A binder at this site had to cover exposed leucines and aromatic rings while accommodating the charged side chains scattered among them, since burying an oily surface is generally favorable and burying an unpaired charge is costly. The target was the ATP-binding protein of a bacterial branched-chain amino acid ABC transporter, and the binder was a nanobody. All structures and outcomes came from computational prediction, and none was measured.

Target sequence: MLEVQGLTAGYGKITALTGVDLEVEEGELVAIIGANGAGKTTLLSAIAGLRPVQGGTICFRGRRIERLPSWSRVRLGLALVPEGGRVFPDLSVEKNLRLGAFTVREPKPHLELVYALFPVLQERRRQRAGTLSGGERQMLAIGRALMAGPQLLLVDEVSMGLMPKLVPEVLGTFRRLRDERRMSVLLAEQNAREALAVVDRGYVLKNGQVALSGAAAELRANEEVKRAYLGA

Starting nanobody: EVQLVESGGGLVQPGGSLTLSCAASGFTFSDYIMAWYRQAPGKKRELVAGVIITGEAAWMDSVKGRFTISRDNAKNSVYLQMNSLRAEDTAVYYCAALLHMLLIGDPEYWGQGTLVTVSS

Computed backbone of the complex, before any changes:
Amino acid sequence: MLEVQGLTAGYGKITALTGVDLEVEEGELVAIIGANGAGKTTLLSAIAGLRPVQGGTICFRGRRIERLPSWSRVRLGLALVPEGGRVFPDLSVEKNLRLGAFTVREPKPHLELVYALFPVLQERRRQRAGTLSGGERQMLAIGRALMAGPQLLLVDEVSMGLMPKLVPEVLGTFRRLRDERRMSVLLAEQNAREALAVVDRGYVLKNGQVALSGAAAELRANEEVKRAYLGA
Amino acid sequence: EVQLVESGGGLVQPGGSLTLSCAASGFTFSDYIMAWYRQAPGKKRELVAGVIITGEAAWMDSVKGRFTISRDNAKNSVYLQMNSLRAEDTAVYYCAALLHMLLIGDPEYWGQGTLVTVSS
Repeated sequence: MLEVQGLTAGYGKITALTGVDLEVEEGELVAIIGANGAGKTTLLSAIAGLRPVQGGTICFRGRRIERLPSWSRVRLGLALVPEGGRVFPDLSVEKNLRLGAFTVREPKPHLELVYALFPVLQERRRQRAGTLSGGERQMLAIGRALMAGPQLLLVDEVSMGLMPKLVPEVLGTFRRLRDERRMSVLLAEQNAREALAVVDRGYVLKNGQVALSGAAAELRANEEVKRAYLGA
Repeated sequence: EVQLVESGGGLVQPGGSLTLSCAASGFTFSDYIMAWYRQAPGKKRELVAGVIITGEAAWMDSVKGRFTISRDNAKNSVYLQMNSLRAEDTAVYYCAALLHMLLIGDPEYWGQGTLVTVSS
């Protein structure tokens, strides 16, 4: 599905990622865990084509994509859920969702999936998105990305700013997508405990490098991970 | 340097028409949703219309049927055709660029704005 090899990226002369290797298999739910500033957003942005790759390769569905523009990657089946639950606040919920389907000929099945995952969006489909709660805006942002019918969903810290009781519900939707739709998901999260509760495998990103990787259970049991990321 | 330069604003009578233009430079135009926002005195800045790389567009309900947004990807330009103008359309109009992949409502880049006044 996704293979990233030796990925180096940054901001001008500043290198934020140095030789990152990772993979996501078809139908796999994978976490990137790390502190703020570890390079998680840079990594997702580089895969999505929003940041130039300074070195390395990105293969998606058997095709080299590191030199493709971001809209071409969307057409190949990538979607990104950005941090912050940002939406078009002056458009209705339904109009926000339909913008996500700009590459899709038959958007109705995708809309039905989104409403099944997030019934509140259907209830409020004609409401202006700017009047939604923070949690509802995050659901809308996830739903909008799903409207493209992606093969791989890149998710950037969607639990940030949510009420703690909503975090398992929102992260749990990615497990449902994997189980019910065989969607592949790469989830970047600072909430390591909650992320590791839902994913198959993880990568610990530290100072722009993969410090550790393994199955979710192995990472939860790891003493360094417990101390640094799990509040033990 | 990123630049969004609006033009075409001015004074127009109610019922009249006006075409706004925006010339973009300094970024990869094809990666962005291009949009027009407006801000009337004492009001919040609000989205008027947006257009994606394929030419598909969305509008605020208040302008649907009266305004048309388009883009010319070869010229890195965005246009807002405004017809049947009303006094309530009086505002400063801003060109804006939003990243396509992100589909976020907060534009990354803004122009300086062009004033449209609709009055007798």

Residues were numbered sequentially along each chain, without an antibody numbering scheme. At the start, the binder's CDR3 laid a largely hydrophobic stretch, L98 to I104, against target residues including L50, F88 and F102, while framework D61 formed a salt bridge with target K95. Each trial mutated the best binder so far, called the baseline, and was compared with it.

Trial 1 placed S30E/I33R/H100F in the nanobody, likely making it a poorer binder than the baseline. Binder S30 had grazed target W71, binder I33 had lacked a steady partner, and binder H100 had rested against target F102. The variant could not be placed reliably on the target. New charges near aromatic surface may have hurt, but no single mutation could be blamed.

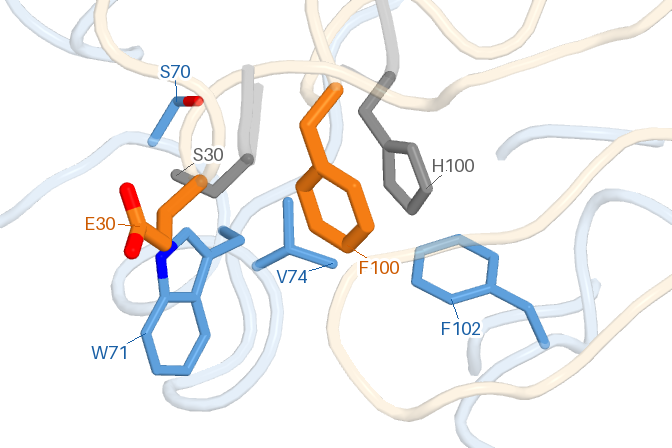
H100F and S30E near target W71 and F102, with old side chains in gray, new ones in orange and target residues in blue. Each close-up shows one of several predicted models, with close polar atoms joined by dashes; the text counts only contacts that most of the models share.

For trial 2, the bottom line on G105D was poorer predicted binding. This CDR3 glycine had shared a backbone hydrogen bond with target V87, and with aspartate no dependable complex emerged. A carboxylate held so close to the main chain may have disturbed that pairing.

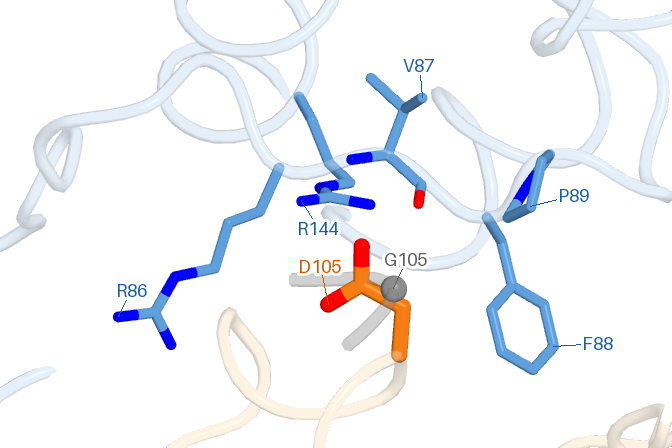
G105D beside target R86, V87 and F88.

With S30T, in trial 3, the target was expected to be held more weakly. The binder lost its well-defined placement, although threonine added only a methyl group. The serine's faint contact with target W71 did not explain this, and the starting design remained the baseline.

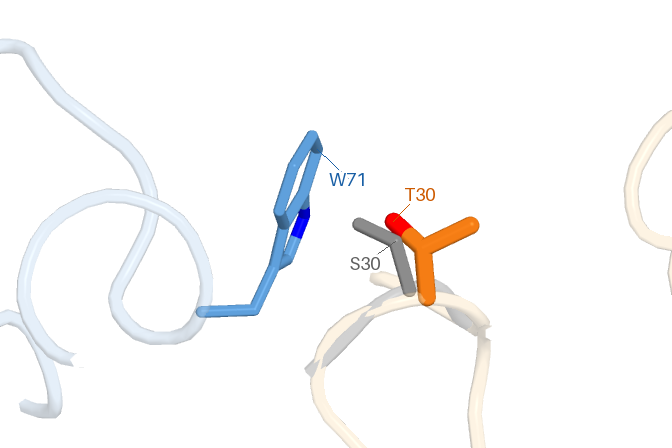
S30T near target W71, with the variant laid onto the earlier pose.

In trial 4, E56Y greatly improved predicted affinity and was carried forward. The CDR2 glutamate had only brushed target F102, whereas tyrosine lay against R98 and L99 on a target helix. Binder I52 also gained contact with target L99, and binder A58 with target K95 and L99. An aromatic ring can cover both a leucine and the flat face of an arginine, which probably helped seat the whole loop.

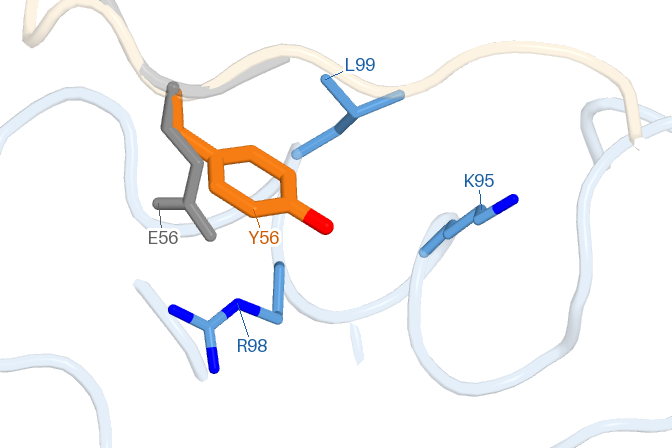
E56Y with target K95, R98 and L99, the old binder laid onto the new pose.

Trial 5 introduced G105E, likely giving a better binder, and it joined the baseline. The glycine by then only skimmed target R86. Glutamate packed against target F88, though it approached the like charge of target D90 and binder L47 lost its own contact with that ring. Being longer than the aspartate tried on the earlier baseline, it may have offered carbon for packing while holding its charge farther out.

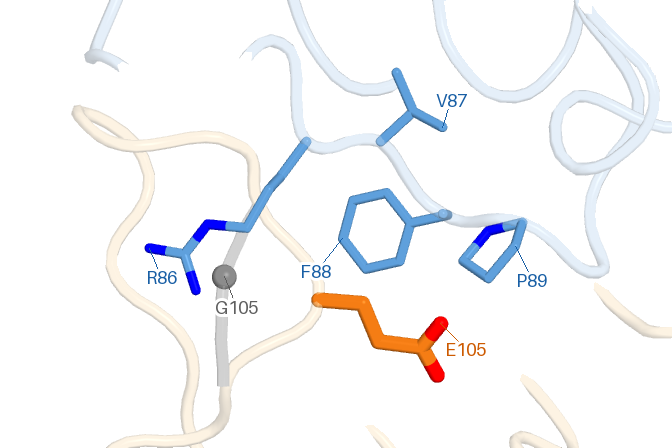
G105E beside the target loop from R86 to P89.

The verdict on H100L, in trial 6, was poorer predicted binding. Leucine kept the histidine's contact with target F102 and added target W71, while binder D31 gained target P69 and S70. In CDR2, however, I52 lost target L99, and binder I53 and T54 lost target F102. Gains in one place seemed to have cost more valuable packing in another.

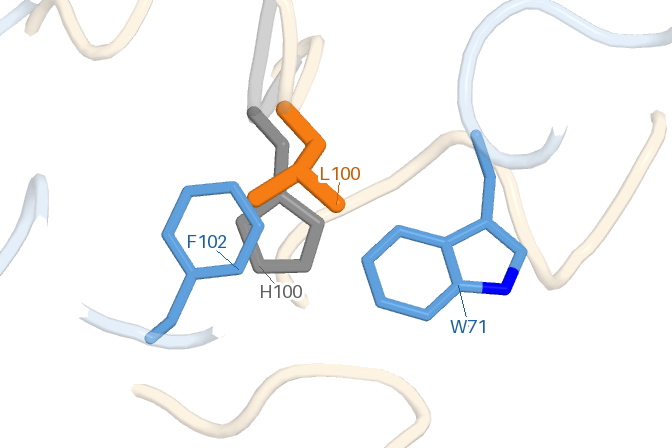
H100L with target W71 and F102.

Had trial 7's Y56D/A58V/L103A been adopted, the modelled hold on the target would have been far weaker. No credible arrangement of the complex remained. The set removed the tyrosine ring, enlarged an alanine lying against target L91, K95 and L99, and shortened a CDR3 leucine that had touched target G100, F102 and R144. Any of these could have contributed.

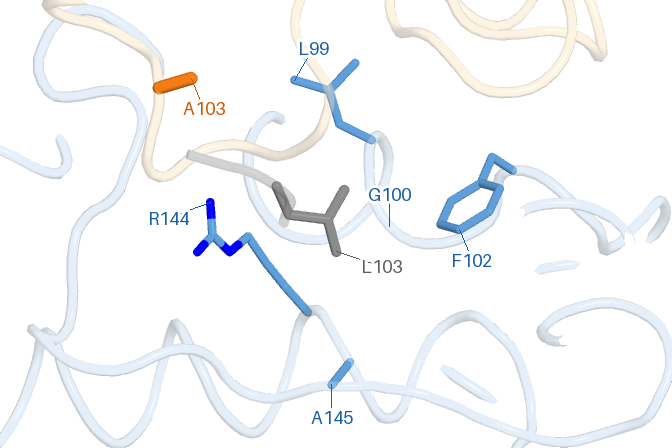
L103A near target G100, F102 and R144, with the variant laid onto the earlier pose.

In trial 8, S30W/I52V/D106E improved predicted affinity, and all three mutations were kept. Each position retained its partners: tryptophan met target W71, valine met target L99 and F102, and glutamate preserved the salt bridge to target R86 while adding packing against it. Binder D31 gained a hydrogen bond to the backbone of target S70, and binder T54 reached target T103. A broader ring or a longer acid could have helped, but their effects were not separated.

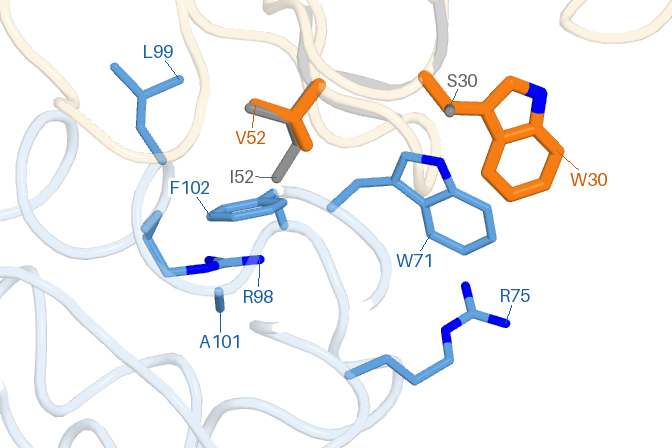
I52V and S30W with target W71, L99 and F102.

Trial 9 put I53L into CDR2, yielding a likely better binder and a new baseline. Both isomers packed against target W71 and F102, but with leucine the neighboring binder T54 formed a backbone-to-backbone hydrogen bond with target F102. Moving the side chain's branch away from the main chain may have let the loops align more closely.

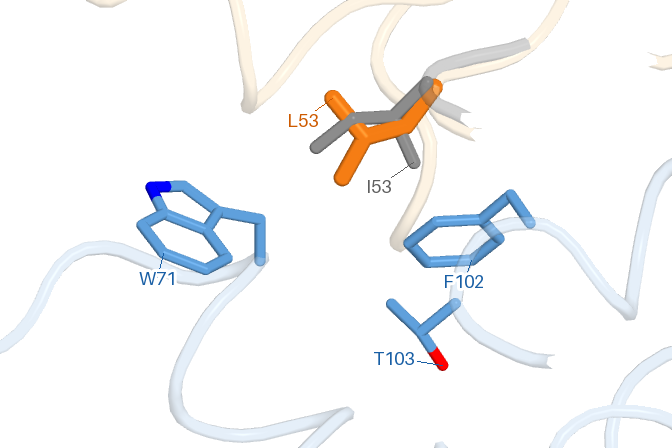
I53L with target W71, F102 and T103.

For trial 10, the upshot of E105L was much poorer predicted binding. Glutamate had covered target F88 and P89, whereas leucine touched only the proline. Binder L102 lost target P82, and binder L103 lost target L99 and G100, despite some gains in CDR2. The branched, oilier residue apparently unsettled the surrounding CDR3 packing.

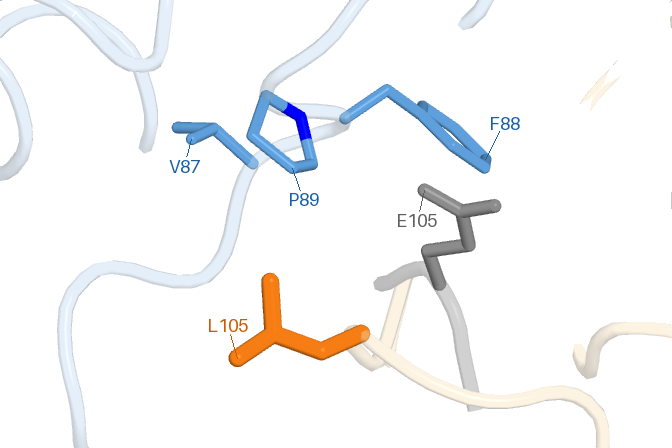
E105L beside target V87, F88 and P89.

With M101P, in trial 11, the target was expected to be held far more weakly. This CDR3 methionine had filled a pocket lined by target A48, L50, S70, V74, A79 and L80, while proline met only target L50 and F102. Binder D31 also lost its hydrogen bonds to the backbone of target S70 and W71. Proline restricts the main chain and lacks an amide hydrogen, so it may have distorted the loop.

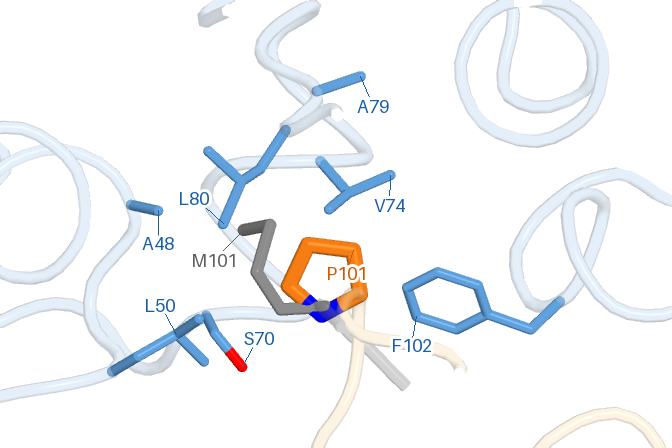
M101P among target L50, S70, V74, L80 and F102.

In trial 12, M101V left predicted affinity about as it was, and methionine stayed. Valine touched only target L50 and S70, giving up much of the pocket at little apparent cost. This suggested that proline's penalty came more from its backbone geometry than from the space it left empty.

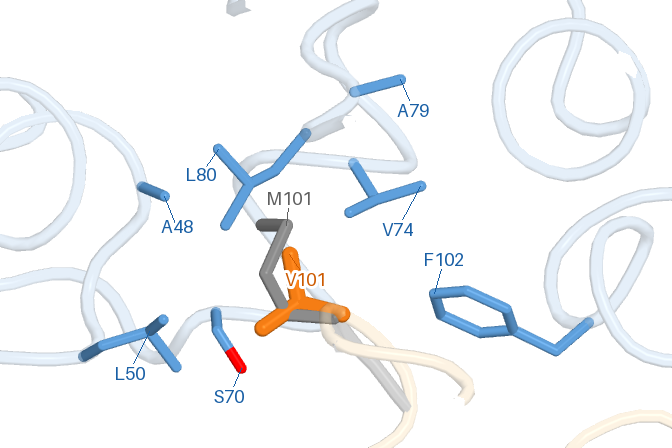
M101V among target A48, L50, S70, V74 and L80.

Trial 13 brought in Y56Q, likely making a poorer binder than the baseline. Glutamine traded the ring's packing on target R98 and L99 for glancing contacts with target R98, A101, V104 and P107, and binder M101 lost target A79. A flexible amide seemed a poor substitute for a broad aromatic face.

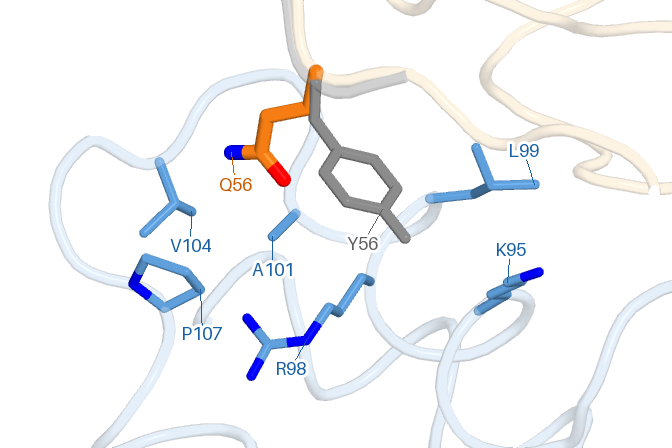
Y56Q near target R98, L99, A101, V104 and P107.

The result of A58Q, in trial 14, was poorer computed binding. Alanine had fitted against target L91 and K95, and glutamine kept only the lysine. Binder Y56 gained a hydrogen bond to target R98 but came off target L99, suggesting that the larger polar residue displaced useful hydrophobic packing.

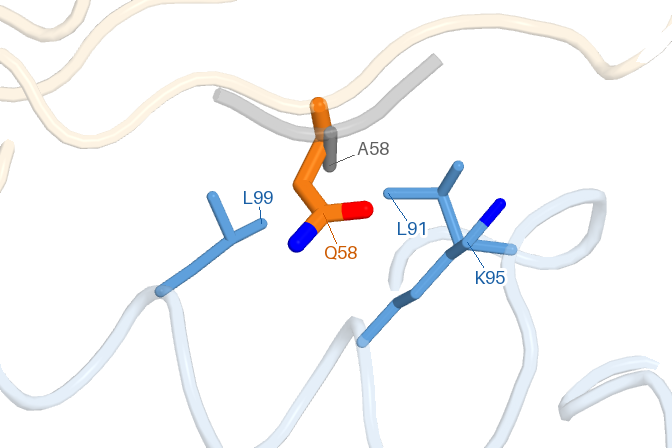
A58Q with target L91, K95 and L99.

Had I33L been adopted in trial 15, the predicted hold on the target would have been about equally tight. This CDR1 side chain switched from target F88 to target L99, while binder L103 lost target G100. One hydrophobic contact apparently made up for another, and isoleucine was retained.

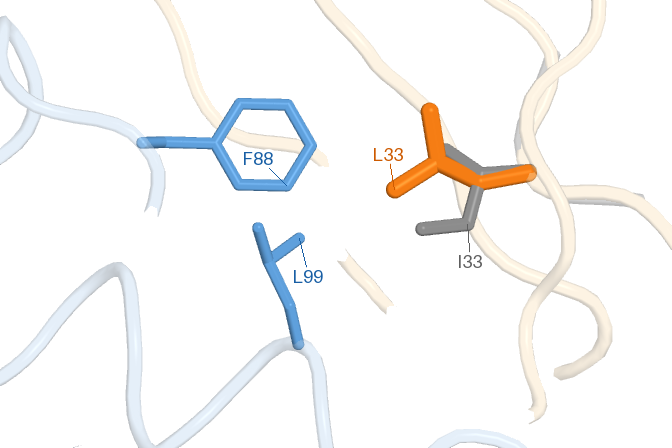
I33L with target F88 and L99.

In trial 16, Y56D sharply weakened predicted affinity. Aspartate scarcely reached target R98 and lost target L99 altogether, so a complementary charge evidently could not replace the ring's packing. This mutation alone might have accounted for trial 7, although the baseline had changed since then.

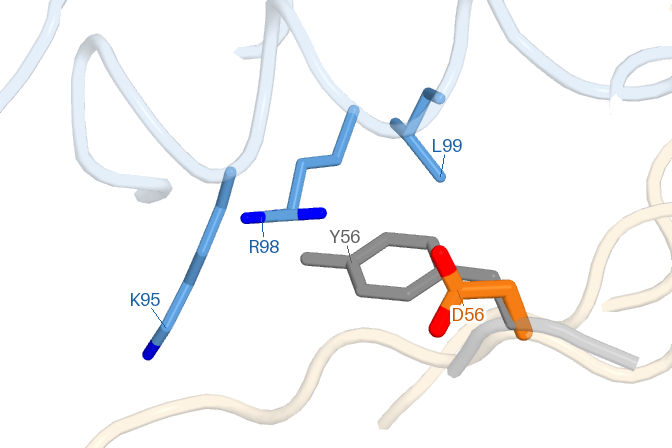
Y56D near target K95, R98 and L99.

The highest-ranked variant was that of trial 9, carrying S30W/I52V/I53L/E56Y/G105E/D106E. It had a confidently modelled interface and was predicted to bind far better than the start.

Final nanobody: EVQLVESGGGLVQPGGSLTLSCAASGFTFWDYIMAWYRQAPGKKRELVAGVVLTGYAAWMDSVKGRFTISRDNAKNSVYLQMNSLRAEDTAVYYCAALLHMLLIEEPEYWGQGTLVTVSS

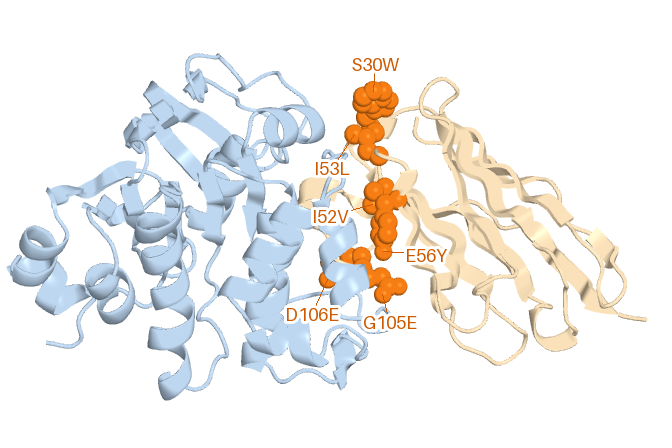
The whole final complex, with the target in pale blue, the binder in pale orange and side chains that differ from the start as orange spheres.

Overall, the predictions most clearly favored tyrosine at binder position 56, against target R98 and L99, supported by a small alanine at binder 58 and leucine at 53. In CDR3 they favored histidine over leucine at 100, methionine or valine at 101, and glutamate at 105 beside target F88 and P89. Binder W30, V52 and E106 were favored as a set, and binder position 33 accepted isoleucine or leucine. The predictions argued against acids or glutamine at binder 56, glutamine at 58, proline at 101 and leucine at 105, as well as threonine at 30 and aspartate at 105 in the starting background. They appeared to reward close packing that left the neighboring loops seated, more than added hydrophobicity alone.